# Fitting a minibinder to the YDG domain of UHRF2

How can a small protein cover exposed nonpolar side chains while accommodating the charges around them? This site on the YDG domain of the human E3 ubiquitin-protein ligase UHRF2 sets phenylalanine and valine among arginine, lysine, glutamate and polar loop backbone.

Target sequence: GPIPGIPVGSTWRFRVQVSEAGVHRPHVGGIHGRSNDGAYSLVLAGGFADEVDRGDEFTYTGSGGKNLAGNKRIGAPSADQTLTNMNRALALNCDAPLDDKIGAESRNWRAGKPVRVIRSFKGRKISKYAPEEGNRYDGIYKVVKYWPEISSSHGFLVWRYLLRR

Starting binder, 77 residues: GDDEDEEELDEVENNDEDDAAGGRDGGDAEDDEIAIRQIRRQLAIFERSGLRRSGRNRRDYQQLQRILRRLLRRRAQ

Folding the sequences together gives this model.
Amino acid sequence: GPIPGIPVGSTWRFRVQVSEAGVHRPHVGGIHGRSNDGAYSLVLAGGFADEVDRGDEFTYTGSGGKNLAGNKRIGAPSADQTLTNMNRALALNCDAPLDDKIGAESRNWRAGKPVRVIRSFKGRKISKYAPEEGNRYDGIYKVVKYWPEISSSHGFLVWRYLLRR
Amino acid sequence: GDDEDEEELDEVENNDEDDAAGGRDGGDAEDDEIAIRQIRRQLAIFERSGLRRSGRNRRDYQQLQRILRRLLRRRAQ
Repeated sequence: GPIPGIPVGSTWRFRVQVSEAGVHRPHVGGIHGRSNDGAYSLVLAGGFADEVDRGDEFTYTGSGGKNLAGNKRIGAPSADQTLTNMNRALALNCDAPLDDKIGAESRNWRAGKPVRVIRSFKGRKISKYAPEEGNRYDGIYKVVKYWPEISSSHGFLVWRYLLRR
Repeated sequence: GDDEDEEELDEVENNDEDDAAGGRDGGDAEDDEIAIRQIRRQLAIFERSGLRRSGRNRRDYQQLQRILRRLLRRRAQ
């Protein structure tokens, strides 16, 4: 849910400041949550060129699908993503039984668990709604649906989410 | 512009970062270590450039120092 005292439109220059404010705890990771509870927040940073951002709705891409032996920060996707860890956490916010084979569409998207959404300036490469600098809290969104698909950018399976406010 | 940081060496298409640092299920201490490295890099940029003296940059510099001290204390526990 929202953080008391932090209105929509609040901005921070660095991710560690967003974390200090309690809006998105990970300093690095794009999704914060627990795989048996759900997601609390995410950062939209434009890491996948085939994402679409319309402001009140956007598509988001899960994490993983990289060979992490010896390199945790850099590399093109080299494997399919799975609906585990933070990808599973975000899927649990969708008002539907979890389905890690084909995904699900919410029965009533407004009943989904709230997600704090932060837009990073790094998202400017795919979104006109991203801030020109820093990170901006853009309010509560909910997961409308999620599904696996082959990324047109890399050819590996990703988990995709539609978020709406 | 010249006031913006060199954030990271990453050039990958990613929703911000690797999932290996992805939260409670395995990553808090690793997330802190990455943050410590990033903060030290940013502080060095401010110091090297002299930009820490300008108003906004001075406040950010001081806040990053405070965050770094907290992370280092947490690591020592």

However plausible they look, all structures and binding effects here are computed, not measured. Each design mutates the best binder so far, called the reference.

## 1. Asp5Ala

Problem: Does Asp5Ala strengthen the binder's hold on the target?

Solution: Yes, predicted binding strengthens, and this design becomes the reference. Neither side chain, in helix 1, makes a lasting target contact. The binder shifts, bringing its Glu13 against target Phe14, Phe121 and Lys122. The benefit is probably indirect, perhaps reflecting alanine's greater preference for helices.

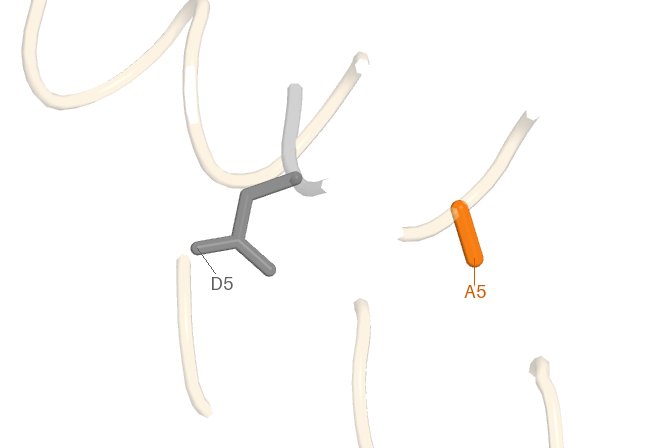
Asp5Ala, with the old binder overlaid on the new pose, the old side chain gray and the new orange; target residues, otherwise blue, are too distant to appear. Dashes in these pictures mark polar contacts in a single prediction; the text counts only contacts that most of the models share.

## 2. Gly23Phe, Asp25Trp, Leu71Gln

Problem: Would ordering these mutations give me a better binder?

Solution: No, an equivalent one is predicted, so the reference stays. In the binder's loop, Gly23 and Asp25 give up hydrogen bonds to target Met86 and Ser35. In a shifted pose, Phe23 meets target Leu68 and Arg73, and Trp25 meets target Val28 and Arg73. In helix 3, Gln71 hydrogen-bonds to target His27, where leucine packed. New packing may simply offset lost polar bonds.

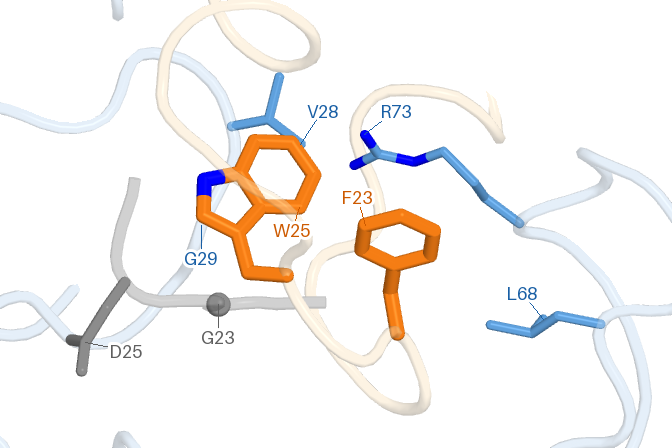
Asp25Trp and Gly23Phe, overlaid, with target Val28, Gly29, Leu68 and Arg73.

## 3. Asp10Asn, Glu17Ile

Problem: Does this pair sacrifice binding strength?

Solution: No, predicted strength improves slightly, and both helix 1 mutations carry forward. Asn10 rests on target Phe121 as aspartate did. Glu17 had no stable partner in the reference, whereas Ile17 lies against target Val28. That nonpolar match may help, though neither mutation is tested alone.

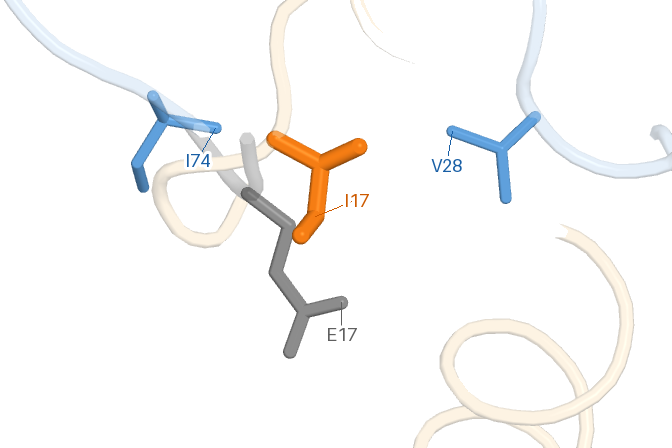
Glu17Ile with target Val28 and Ile74.

## 4. Leu9Tyr, Glu13Tyr, Ile17Leu

Problem: How do these mutations change binding?

Solution: They erode predicted binding and are discarded. Position 9 leaves target Phe14 to hydrogen-bond with nearby target backbone. Position 13 trades hydrogen bonds with target Arg15 and Lys122 for target Gly47, and position 17 moves from target Val28 to Arg73. The pose shifts, suggesting that helix 1 cannot seat the bulky rings in its former arrangement.

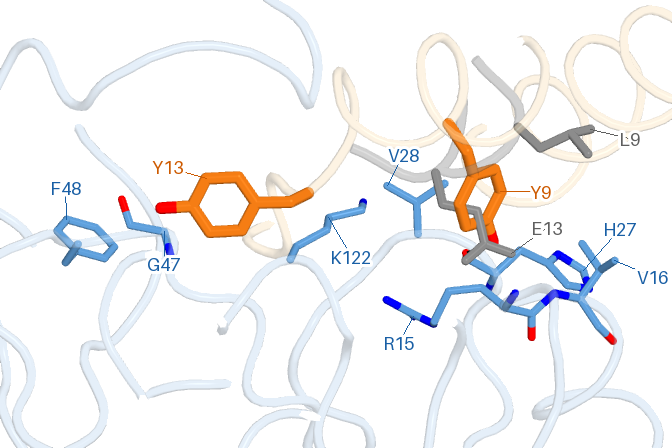
Glu13Tyr and Leu9Tyr, overlaid, with target Arg15, Val16, His27, Val28, Gly47, Phe48 and Lys122.

## 5. Gly22Ala, Gly23Ala, Phe46Met

Problem: Would these mutations likely compromise the hold?

Solution: Unlikely; the modelled hold stays about the same, and the reference stands. Loop position 22 loses only glancing contacts, position 23 loses its backbone hydrogen bond to target Met86, and position 46 in helix 2 comes off target Phe14. New contacts, including a salt bridge from binder Asp16 to target Lys66, may compensate.

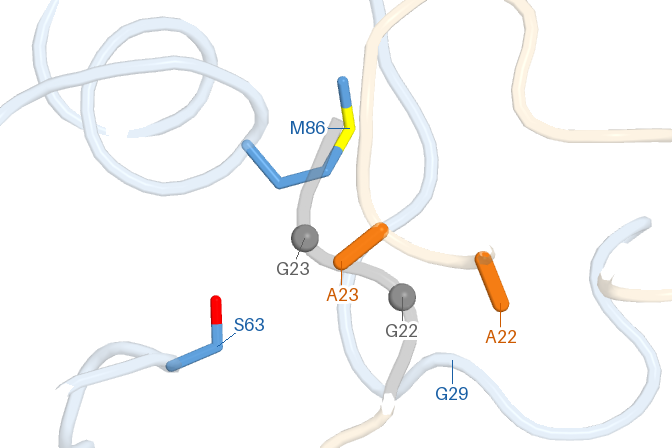
Gly23Ala and Gly22Ala with target Gly29, Ser63 and Met86.

## 6. Glu13Lys, Asn14Gln, Arg70Tyr

Problem: Are these mutations tolerated without loss of affinity?

Solution: No, predicted affinity falls, and the design is set aside. As the pose shifts, position 13 leaves target Phe14, Arg15 and Lys122 for Ile74, and position 14 moves from target Lys122 to Arg15 and Val16. In helix 3, Tyr70 loses arginine's salt bridge to target Glu20. Both that loss and placing lysine near basic target residues could contribute.

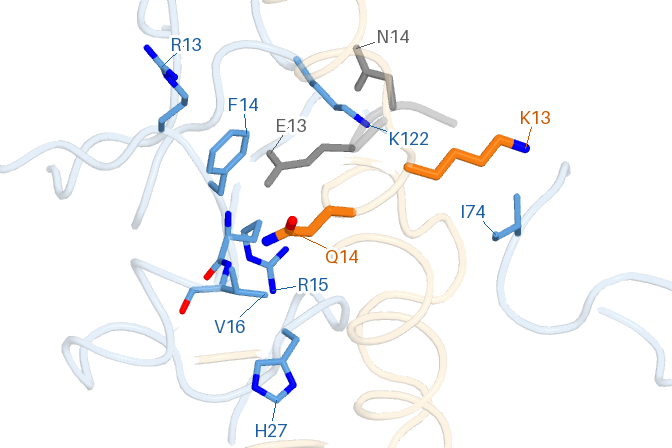
Glu13Lys and Asn14Gln with target Arg13, Phe14, Arg15, Val16, His27, Ile74 and Lys122.

## 7. Asn10Asp, Gly23Ala, Asp31Ser

Problem: Does this combination strengthen the hold?

Solution: No, predicted binding gets far weaker, and the reference remains. In helix 2, Asp31 hydrogen-bonded to the backbone of target His27, Val28 and Gly29; the shorter, neutral serine only grazes that loop. The binder adopts a different pose, with Asp10 pairing with target Lys122 and the Ala23 backbone bonding to target His32. Losing the Asp31 anchor is a likely cause, though it is not isolated.

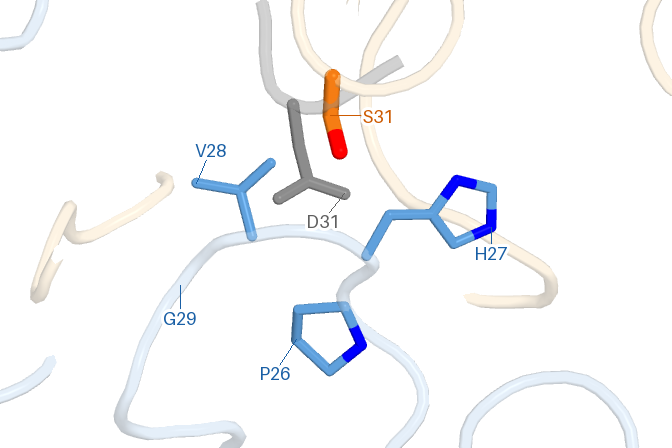
Asp31Ser with target Pro26, His27, Val28 and Gly29.

## 8. Gln65Arg

Problem: Would ordering Gln65Arg give me a better binder than I have now?

Solution: No, the prediction is an equivalent binder, so Gln65 stays. Neither side chain at this helix 3 position steadily engages the target, so the added charge presumably finds no partner. Contacts elsewhere rearrange without net benefit.

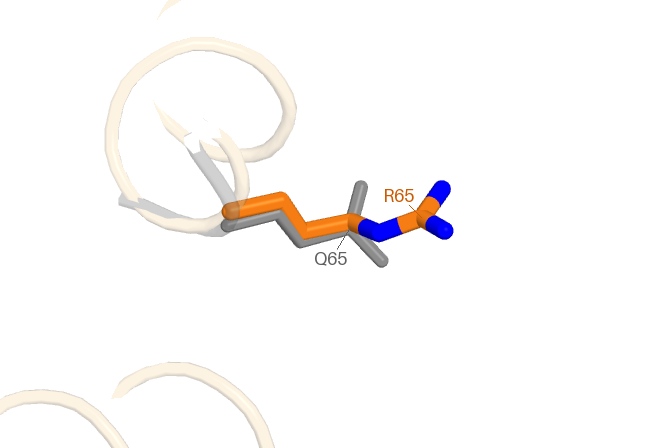
Gln65Arg, with no target residue near enough to draw.

## 9. Asp18Leu, Gly23Trp, Asp31Ile

Problem: Do these mutations sacrifice binding strength?

Solution: Yes, computed strength drops, and none is kept. The pose shifts, Leu18 touches target Lys66 without aspartate's salt bridge, and Trp23 loses the backbone bond to target Met86. Ile31 still sits against target Pro26 and His27, but its side chain cannot hydrogen-bond. As with serine, the result suggests that this target loop favors a carboxylate.

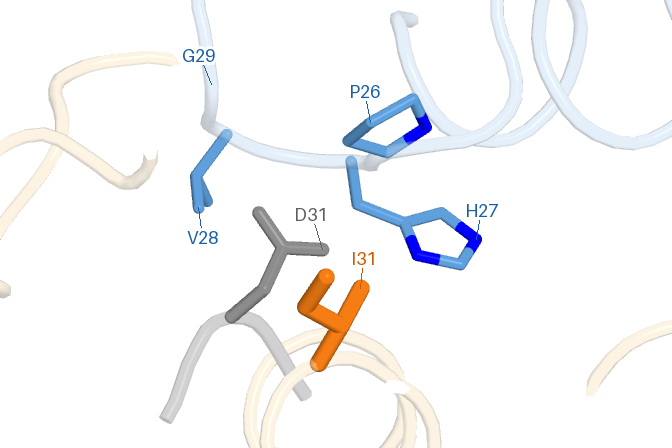
Asp31Ile with target Pro26, His27, Val28 and Gly29.

## 10. Glu6Phe, Ala20Phe, Gln63Ser

Problem: Briefly, what do these mutations do to binding?

Solution: They boost predicted binding slightly, giving a new reference. Phe6 gives up glutamate's salt bridge and merely brushes target Arg13. In the loop, Phe20 lies against target Arg73, which alanine scarcely reached. Ser63 keeps the hydrogen bond to target Gln17, and its smaller size may let binder Ile67 settle against that residue. No single mutation can take the credit.

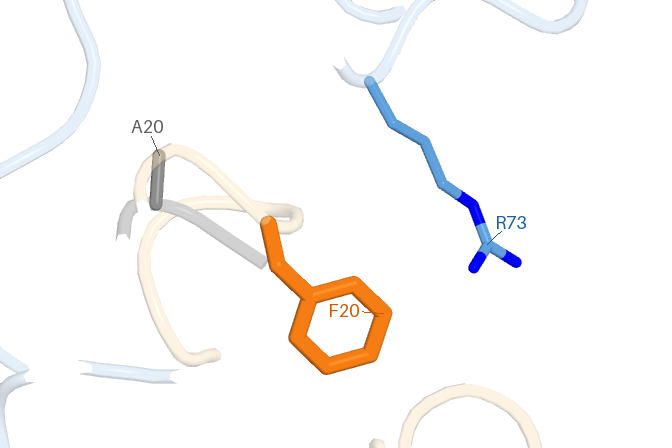
Ala20Phe, overlaid, with target Arg73.

## 11. Asp3Ala, Asn57Asp

Problem: Would this pair likely compromise the hold?

Solution: Yes, the modelled hold loosens slightly, and the pair is dropped. Position 3 has no lasting target contact either way. In helix 3, Asp57 turns a hydrogen bond with target Arg13 into a salt bridge. That looks favorable, so these contacts do not readily explain the result.

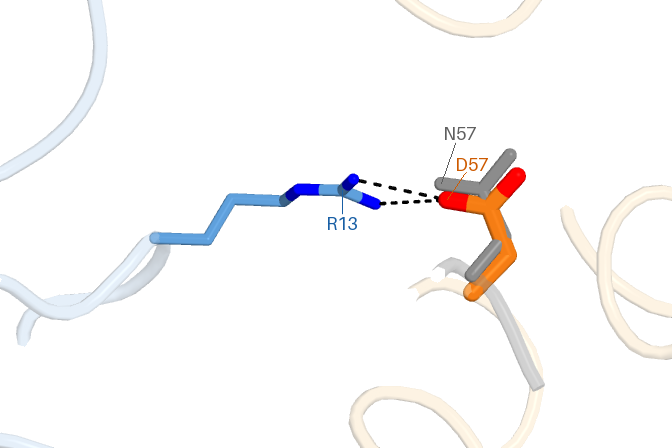
Asn57Asp with target Arg13.

## 12. Phe20Ala, Gly23Ser

Problem: Are these loop mutations tolerated without loss of affinity?

Solution: Yes, predicted affinity is about unchanged, and the reference stays. Position 20 exchanges target Arg73 for Lys66 and Gly70, while Ser23, like glycine, only skims the surface. The Phe20 ring therefore seems dispensable here.

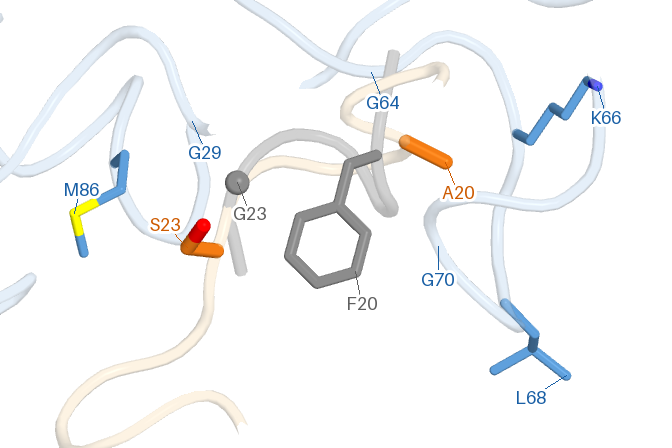
Phe20Ala and Gly23Ser, overlaid, with target Gly29, Gly64, Lys66, Leu68, Gly70 and Met86.

## 13. Asn14Asp, Gly26Lys, Asn57Asp

Problem: Do these mutations strengthen the binder's grip?

Solution: No, computed binding weakens, and all are discarded. In a different pose, position 14 moves from the edge of target Lys122 to Ser63. Loop position 26 still lacks a stable partner, and Asp57 again pairs with target Arg13. The altered charges may favor a poorer arrangement, but the contacts identify no single cause.

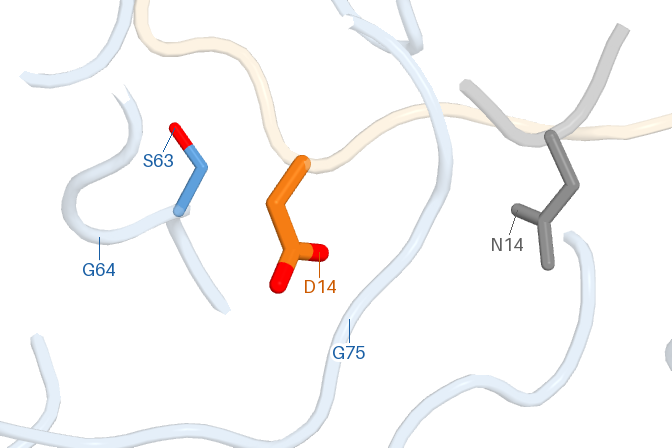
Asn14Asp, overlaid, with target Ser63, Gly64 and Gly75.

## 14. Asp16Ala, Glu30Ala, Gln38Met

Problem: Would ordering this combination give me a better binder?

Solution: Yes, a better binder is predicted, and it becomes the reference. In helix 2, Met38 presses against target Val28, which glutamine hardly reached. Ala16 replaces an unengaged aspartate and grazes the same valine. Ala30 gives up a salt bridge to target Arg73. Fuller nonpolar cover of the valine plausibly outweighs that loss, although the mutations are not separated.

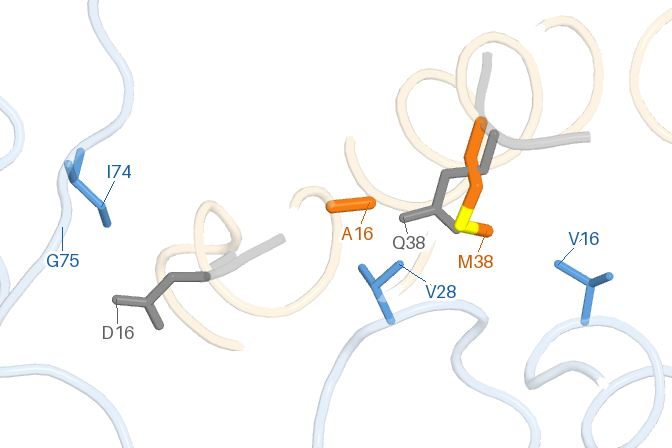
Gln38Met and Asp16Ala with target Val16, Val28, Ile74 and Gly75.

## 15. Asp28Glu

Problem: Does Asp28Glu sacrifice binding strength?

Solution: No, predicted strength is preserved, though the mutation is not adopted. In the binder's loop, Asp28 had no steady partner, and the longer glutamate only just reaches target Arg34. Such a marginal approach probably adds little despite the opposite charges.

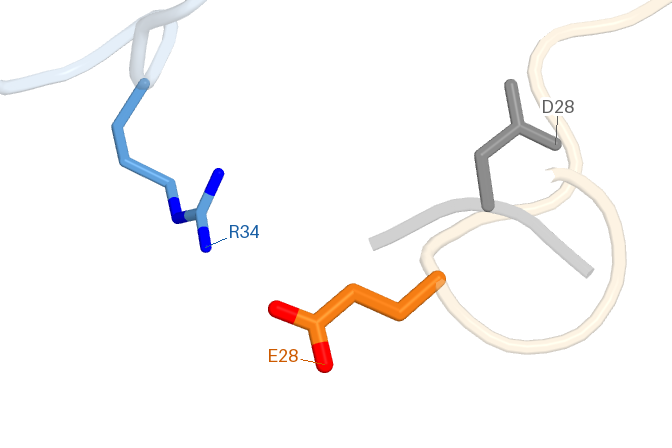
Asp28Glu with target Arg34.

## 16. Ile17Glu, Phe20Ala, Gln42Tyr

Problem: In short, how do these mutations change binding?

Solution: They erode modelled binding, so the reference stands. Glu17 still touches target Val28 and gains a salt bridge to target Lys122, while Tyr42 in helix 2 meets target Phe14 more fully than glutamine did. However, Ala20 loses the ring's packing against target Val28 and Gly29. Since Phe20Ala was tolerated earlier, the cost may come from placing a charge beside the valine while also uncovering it.

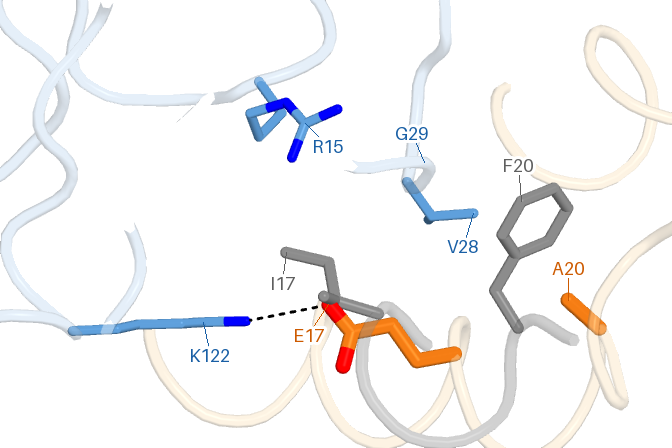
Ile17Glu and Phe20Ala with target Arg15, Val28, Gly29 and Lys122.

## What this target wants

Design 14 is the best overall, predicted to bind far better than the start and with a confidently modelled interface.

Final sequence: GDDEAFEELNEVENNAIDDFAGGRDGGDAADDEIAIRMIRRQLAIFERSGLRRSGRNRRDYQSLQRILRRLLRRRAQ

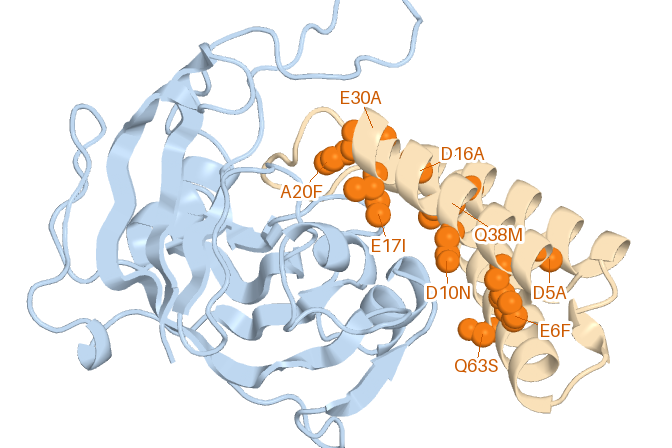
The final complex, with the target pale blue, the binder pale orange and side chains that differ from the start as orange spheres.

The predictions favor nonpolar cover for target Val28, supplied by binder Ile17, Ile34, Met38 and, less critically, Phe20. Binder Leu9, Phe46 and Leu64 similarly cover target Phe14, while binder Ile39 and Ile67 meet target Val16.

They also favor well-placed polar groups, especially binder Asp31 against the backbone of target His27 and Val28, and binder Glu13 against that of target Arg15. On helix 3, Asn57 and Asp60 engage target Arg13, Ser63 bonds to target Gln17, and Arg70 pairs with target Glu20. Several of these positions are never varied, and the others change only in combination.

On these predictions, avoid replacing binder Asp31 or Glu13, crowding positions 9 and 13 with rings, or returning a charge to position 17. Favor trimming acidic side chains that lack a partner, and do not assume that an added salt bridge will help.